# Fitting an antibody to Spore-associated protein A

The site considered here, on Spore-associated protein A from Actinomycetes, poses a mixed chemical problem. Its strands and loops place aromatic rings beside acids and lysines, so an antibody must cover nonpolar surface without burying charges unpaired. All structures and binding effects described here are computed, and none has been tested experimentally.

Target: MKLMNKLGRTAASLAVVAAATTGVTVSGVGTASAGAYGCAGSEVSGSPRAFYGEGDYLNTVVAYVHTYWDGTNNCEVAVKQVFAGQSTRTAITLYTNWGEKTDSDYYSWYAGPVVVKGVGSCVWEEVDMWDDNGREIAQSFNGDKHNCG

Starting antibody Fv: VH: DVQLQESGPSLVKPSQTLSLTCSVTGDSVDRGSWSWIRKFPGNRLEYMGYVDYDGDTHYNPSLKSRISITRDTSKNQYYLDLNSVTTEDTATYYCANLFGEYWGQGTLVTVSA VL: DIVLTQSPATLSVTPGNSVSLSCRASQSVGYRLHWYQQKSHESPRLLIKFASERDSGIPSRFSGSGSGTDFTLSINSVETEDFGMYFCQQSGTDNRTFGGGTKLEIK

The two are predicted to dock like this:
């Protein structure tokens, strides 16, 4: 499953990622809602959320995090905005009051999906990104909890 | 309040399997991530691993060939099995949730012939 | 594996004085660095998670700071109940590791 999702996220996910990267995701969301980035359910209000880098990337959006809710689970992906199309180390961690899930590997377009049970908890997330020389450019820890329920 | 309690043998012979139970009250085992941690003589702590709320396991690589962490949501318990123990596995064993907001009291396990 | 080096190994202090305990990681762990206290014959106790977030019920004299590889636990106006072992622990990888600890003892 992870290997297929990893390969899909680099090559086969271009249909979903291309819709997101071309800026037409709003008009195309209804047609691609099932299986978007491998997430089930519907994209939530307030999604996507911008994540900023550090150092040279302090004022740069390095990723957008999309959040999907299927009635039980939160599902999130981090869609790269820098080094998009290049295989660089990219990680998303999704936290709840009870634990965390991380997807971290070399990705060209996005990291995730990460899925956590959301009933009775808020969620929050962290995005970590590296450049093409392996230098860390983002430790974007978001303290804003959301989807509390 | 959430409470954790370790139970199991205090003495295990070399080459046997060390089996411990953590009983959880005040919350459901399937809503959390649950860890085993041990303290060796000399005040050295070792994180052994955890089972997350989806049932996936995450183990210390040095133990990966010998360790199993499982859970039983109907009993609200989770377990440690450590195979092929040696005297170097003598330690106080703790159960705790993922970040350690709640810990058991600890149980000393001695591995001795 | 990420190695956490705590210093000093032993810190002697007179109650009422303030101290700082150091934890250095061999690789960046971001903010995924947590602090625990363990007194004699007790279980460990979470003090600080994510470098600086005090756990519920922890006195305000405890504070944490740092990111990446260098982290500090500060205890302002040490009380007699604070003596014991202090451990840092990282969760920057699935292989969570502890530092070797700092023993805080009465001078």
């Amino acid at each position: 499953m992870k290997l297929m999702n990893k390969l899909g996220r680099t090559a086969a996910s271009l249909a979903v990622v291309a819709a997101a990267t071309t800026g037409v995701t709003v008009s195309g969301v209804g047609t691609a809602s099932a299986g978007a980035y491998g997430c089930a359910g519907s994209e939530v209000s307030g999604s996507p959320r911008a994540f900023y880098g550090e150092g040279d990337y302090l004022n740069t959006v390095v990723a957008y995090v999309h959040t999907y809710w299927d009635g039980t689970n939160n599902c999130e992906v981090a869609v790269k905005q820098v080094f998009a199309g290049q295989s660089t180390r990219t990680a998303i961690t999704l936290y709840t009051n009870w634990g965390e899930k991380t997807d971290s590997d070399y990705y060209s377009w996005y990291a995730g999906p990460v899925v956590v049970k959301g009933v009775g908890s808020c969620v929050w997330e962290e995005v970590d990104m590296w450049d093409d020389n392996g230098r860390e450019i983002a430790q974007s820890f978001n303290g804003d909890k959301h989807n509390c329920g | 309040d959430v409470q954790l309690q370790e139970s199991g043998p205090s003495l295990v012979k070399p080459s046997q399997t060390l089996s411990l139970t953590c009983s959880v009250t005040g919350d459901s085992v399937d809503r959390g991530s649950w860890s085993w941690i041990r303290k060796f003589p000399g005040n050295r702590l070792e994180y052994m691993g955890y089972v997350d709320y989806d049932g996936d396991t995450h183990y210390n690589p040095s133990l990966k060939s010998r360790i199993s962490i499982t859970r039983d949501t109907s009993k609200n318990q989770y377990y440690l099995d450590l195979n092929s123990v040696t005297t170097e596995d003598t330690a106080t064993y703790y159960c705790a949730n993922l970040f350690g907001e709640y810990w058991g009291q600890g149980t000393l396990v001695t591995v001795s012939a | 594996d990420i190695v956490l080096t705590q210093s000093p190994a032993t810190l002697s202090v007179t109650p009422g004085n303030s101290v700082s305990l150091s934890c250095r990681a061999s690789q960046s762990v971001g903010y995924r660095l947590h602090w625990y206290q363990q007194k004699s014959h007790e279980s460990p106790r979470l003090l600080i998670k994510f470098a600086s977030e005090r756990d519920s019920g922890i006195p305000s004299r405890f504070s944490g700071s740092g990111s990446g590889t260098d982290f500090t636990l500060s205890i302002n106006s040490v009380e007699t109940e604070d003596f014991g072992m202090y451990f840092c622990q990282q969760s920057g990888t699935d292989n969570r590791t502890f530092g070797g600890g700092t023993k805080l003892e009465i001078k």

Residues are numbered sequentially along each chain, not by an antibody scheme. Each variant is made from, and compared with, the best design so far.

## Heavy-chain CDR-H2 and light-chain CDR-L1

Heavy-chain Y53R, in CDR-H2, ranks lower than the starting design and is dropped. It trades an aromatic ring for a flexible cation, but neither design docks reliably in the model, so contacts cannot explain the difference.

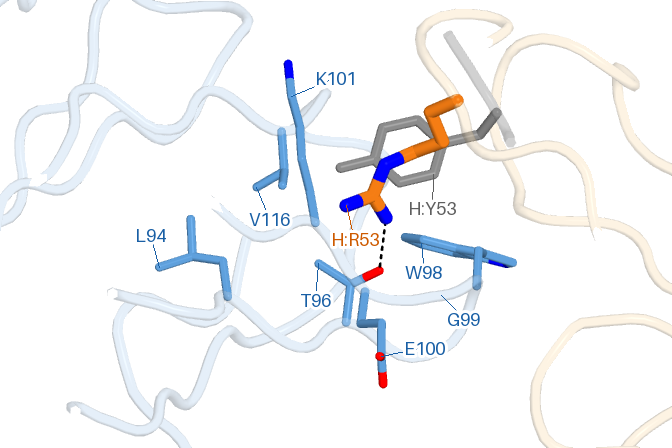
Heavy-chain Y53R, with the old side chain in gray, the new one in orange, and target residues including Glu100, Lys101 and Val116 in blue. Throughout, dashed lines are the polar contacts of just the one model drawn; the text goes by what most predictions agree on, which may be fewer bonds.

Light-chain G30F, in CDR-L1, improves predicted binding and is carried forward. The model now settles on a binding arrangement, with the new ring against target Gln139. The added surface may help position the antibody.

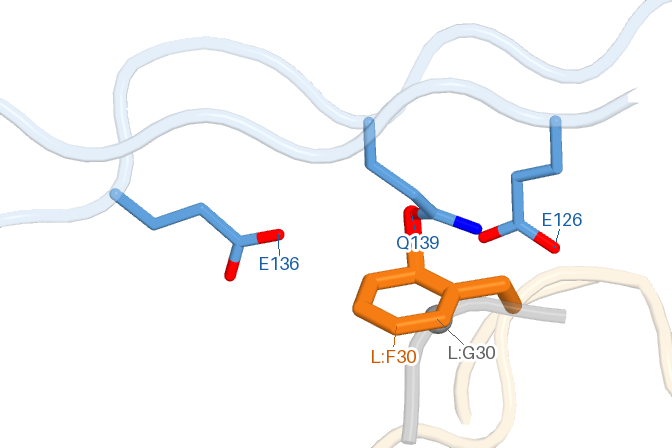
Light-chain G30F with target Glu126, Glu136 and Gln139.

Heavy-chain D52W, in CDR-H2, ranks far lower. The aspartate forms a salt bridge with target Lys101, whereas tryptophan leaves the docking uncertain. Lost charge pairing, added bulk or both could be responsible, and aspartate stays.

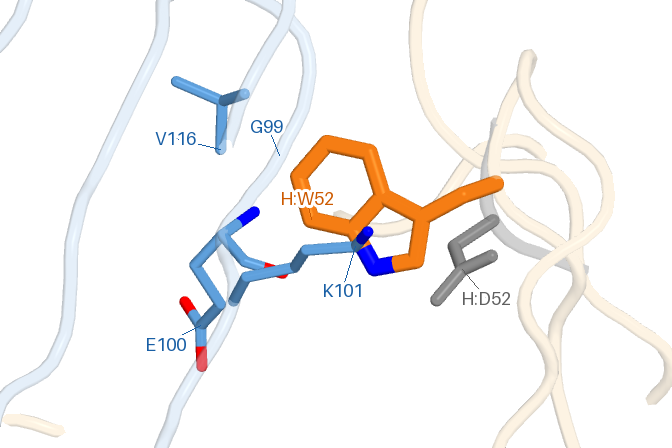
Heavy-chain D52W with target Glu100, Lys101 and Val116.

## Heavy-chain CDR-H3 and light-chain CDR-L1

Heavy-chain L98Q, in CDR-H3, sharply reduces predicted binding and is discarded. Leucine rests against target Gly99 and Glu100, but with glutamine no dependable complex emerges. A polar amide probably pays for shedding water here without finding suitable hydrogen bonds.

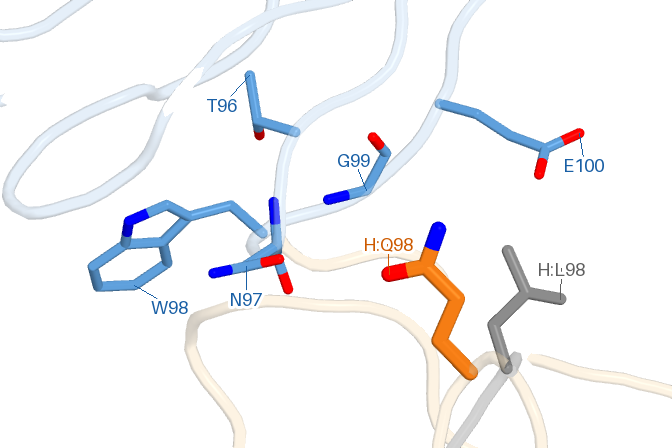
Heavy-chain L98Q with target Trp98, Gly99 and Glu100.

Together, heavy-chain L98F and light-chain F30N rank higher, and both are kept. Heavy-chain Phe98 preserves leucine's contacts and also reaches target Trp98. Light-chain Asn30 exchanges the ring's packing for hydrogen bonds to target Glu126 and the Gln139 backbone. Meanwhile, heavy-chain Phe99 loses contact with target Tyr95. This variant alone cannot divide the credit between the replacements.

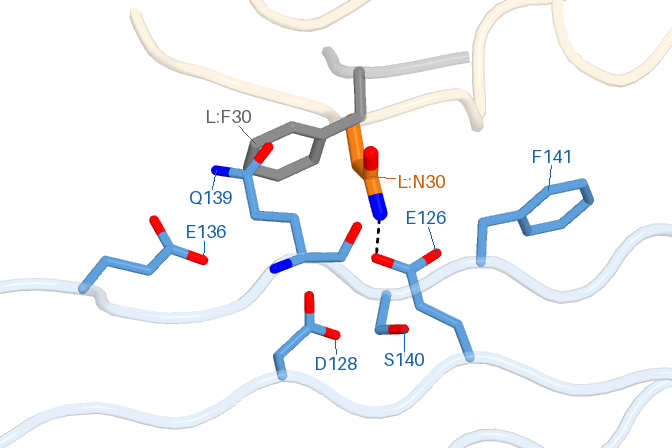
Light-chain F30N with target Glu126, Gln139 and Phe141.

The lone reversal heavy-chain F98L is predicted to destabilize the complex. Leucine touches only target Gly99, giving up Trp98 and Glu100, and heavy-chain Phe99 parts from target Asn97. This isolates a benefit of phenylalanine, which stays: its broad nonpolar ring apparently covers this stretch better.

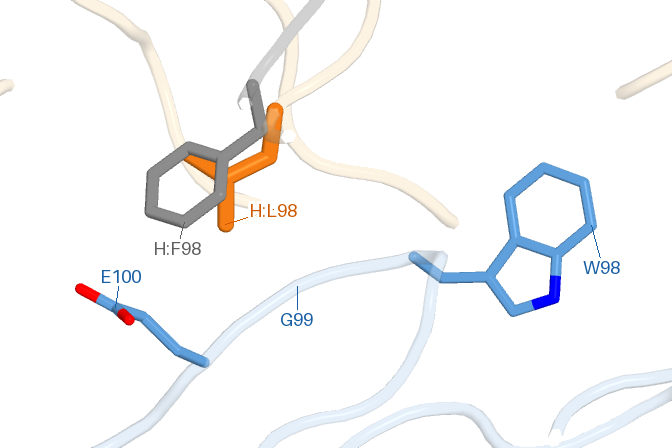
Heavy-chain F98L with target Trp98, Gly99 and Glu100.

## The light chain and the target's acidic patch

Light-chain G92Y, in CDR-L3, is expected to help and joins the best design so far. Glycine has no consistent target contact, while tyrosine lies against target Asp128 and Gln139 and hydrogen-bonds to both, as well as to Glu136. The light-chain Ser28 backbone also gains a hydrogen bond to target Gln139. The ring seems to fill unused space.

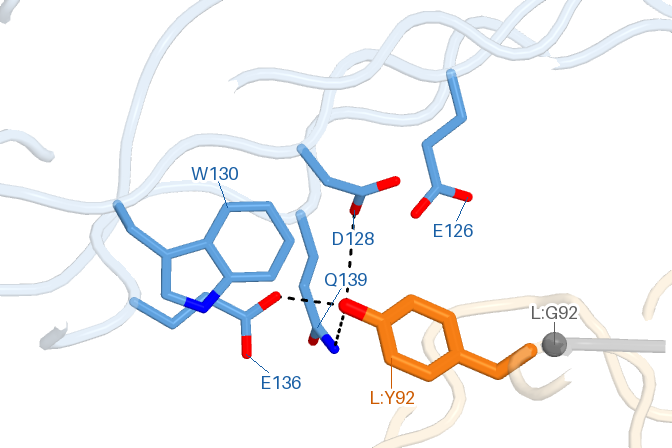
Light-chain G92Y with target Asp128, Glu136 and Gln139.

Light-chain N30G, restoring the original CDR-L1 residue, greatly improves predicted binding and is retained. Asparagine's contacts with target Glu126 disappear, and glycine hydrogen-bonds to target Gln139 through its own backbone. Elsewhere, heavy-chain Phe99 meets target Trp124, light-chain Tyr92 leaves target Asp128, and light-chain Lys49 approaches the like-charged target Lys145.

These mixed changes do not readily explain so large a gain. Since phenylalanine outranks glycine in the starting design, context evidently matters. With heavy-chain Phe98 and light-chain Tyr92 present, a small, flexible residue may let the loop settle better.

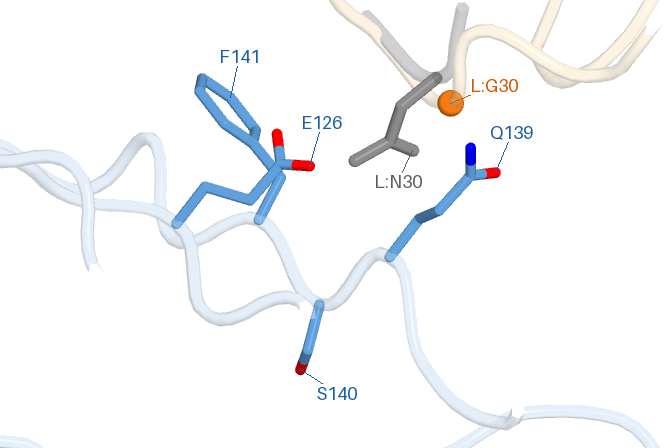
Light-chain N30G with target Glu126, Gln139 and Phe141.

With light-chain R32Y, also in CDR-L1, the antibody is far less likely to bind, by the model. Arginine forms salt bridges with target Glu126 and Asp128 and hydrogen bonds with Thr93 and Tyr95. The tyrosine variant cannot be placed reliably, probably because a neutral ring cannot balance those acids. Arginine stays.

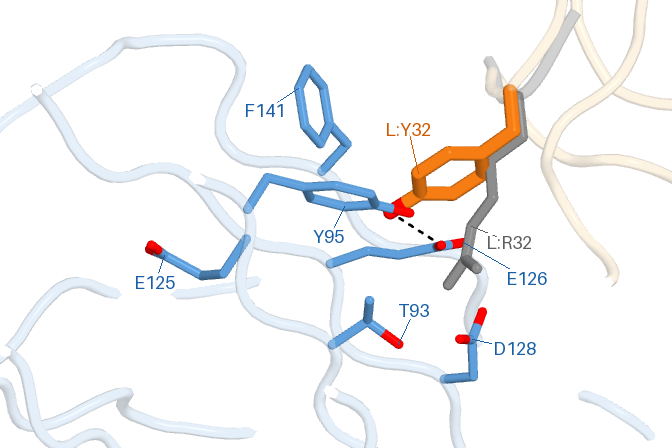
Light-chain R32Y with target Thr93, Tyr95, Glu126 and Asp128.

## Around target Trp124

Heavy-chain F99Y, in CDR-H3, leaves predicted binding essentially unchanged and is not adopted. Both rings touch target Asn97. Tyrosine adds a hydrogen bond to the target Thr96 backbone but loses the packing against Trp124, and the two effects may cancel.

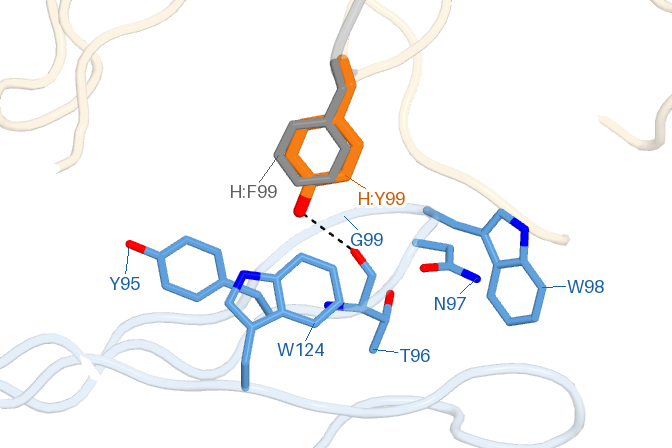
Heavy-chain F99Y with target Thr96, Asn97 and Trp124.

Light-chain E53Y, in CDR-L2, is expected to hurt considerably, so glutamate remains. A salt bridge to target Lys145 gives way to packing against Phe141 and Gly143, while heavy-chain Ser33 gains a hydrogen bond to the target Trp98 backbone. The acid may matter especially because it offsets repulsion between target Lys145 and light-chain Lys49, a framework residue.

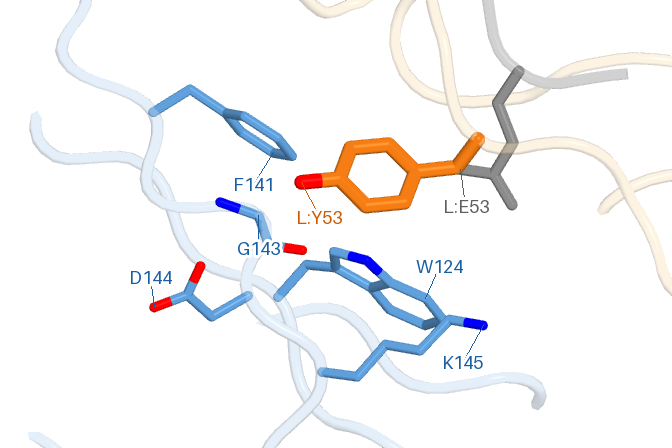
Light-chain E53Y with target Phe141, Gly143 and Lys145.

## Near target Trp98 and Trp130

Heavy-chain G32Y, in CDR-H1, ranks lower and is set aside. Glycine only grazes target Trp98, whereas tyrosine lies against both Asn97 and Trp98. Heavy-chain Ser33 and Tyr53 gain hydrogen bonds to the target backbone, and light-chain Arg32 gains packing against target Thr93. However, heavy-chain Phe98 loses target Trp98, suggesting that the new ring displaces a more valuable contact.

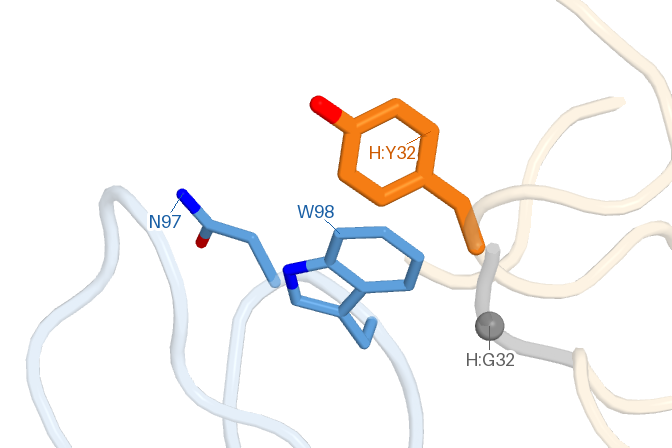
Heavy-chain G32Y with target Asn97 and Trp98.

The neighboring replacement, heavy-chain R31V, ranks about the same, and arginine is kept. Either side chain leans on target Trp98, and with valine, heavy-chain Ser33 gains a hydrogen bond to that residue's backbone. Positive charge appears dispensable here.

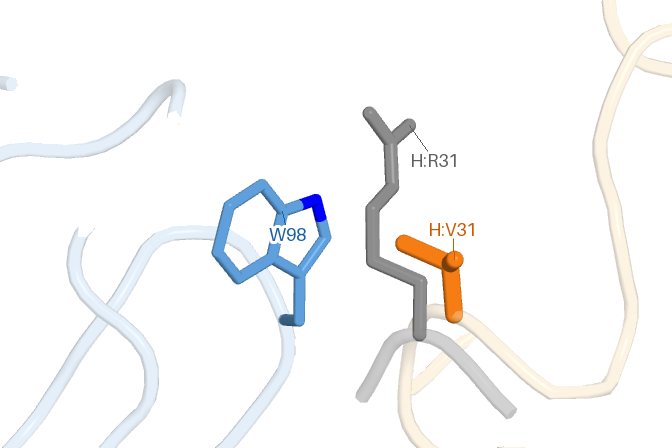
Heavy-chain R31V with target Trp98.

Light-chain Y92F, in CDR-L3, makes no clear difference to predicted binding, so tyrosine stays. Removing the hydroxyl costs the hydrogen bond to target Glu136, but the ring still touches Gln139 and now packs against Trp130 and Glu136. The ring probably matters more than its hydroxyl.

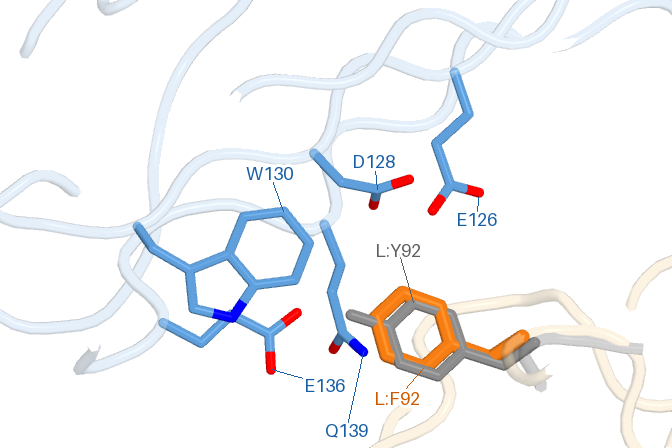
Light-chain Y92F with target Trp130, Glu136 and Gln139.

## The whole interface

The best design overall differs from the start only by heavy-chain L98F and light-chain G92Y. It ranks far higher, and its interface is modeled with confidence.

Final antibody Fv: VH: DVQLQESGPSLVKPSQTLSLTCSVTGDSVDRGSWSWIRKFPGNRLEYMGYVDYDGDTHYNPSLKSRISITRDTSKNQYYLDLNSVTTEDTATYYCANFFGEYWGQGTLVTVSA VL: DIVLTQSPATLSVTPGNSVSLSCRASQSVGYRLHWYQQKSHESPRLLIKFASERDSGIPSRFSGSGSGTDFTLSINSVETEDFGMYFCQQSYTDNRTFGGGTKLEIK

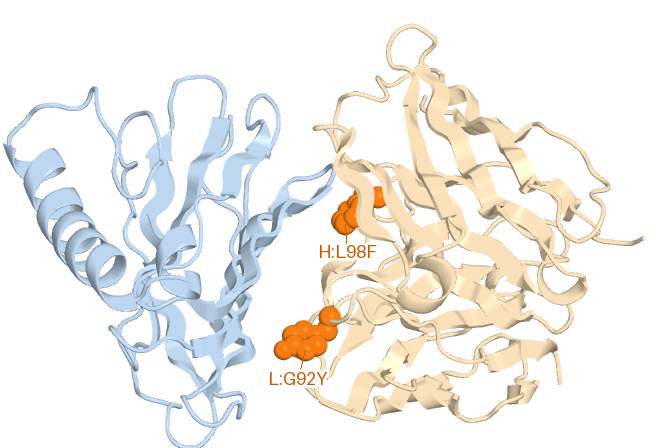
The final complex, with the target in pale blue, the antibody in pale orange, and heavy-chain Phe98 and light-chain Tyr92 as orange spheres.

The predictions favor aromatic packing supported by paired charges. Heavy-chain position 98 prefers phenylalanine across target Trp98 to Glu100, and light-chain position 92 takes tyrosine or phenylalanine beside target Gln139. With those rings present, glycine is favored over asparagine at light-chain position 30. The charges to preserve are heavy-chain Asp52 facing target Lys101, light-chain Arg32 facing target Glu126 and Asp128, and light-chain Glu53 facing target Lys145.

Heavy-chain positions 31 and 99 tolerate valine and tyrosine, respectively. The predictions argue against trading those salt bridges for aromatic bulk and, on the heavy chain, against arginine at 53, glutamine at 98 or tyrosine at 32.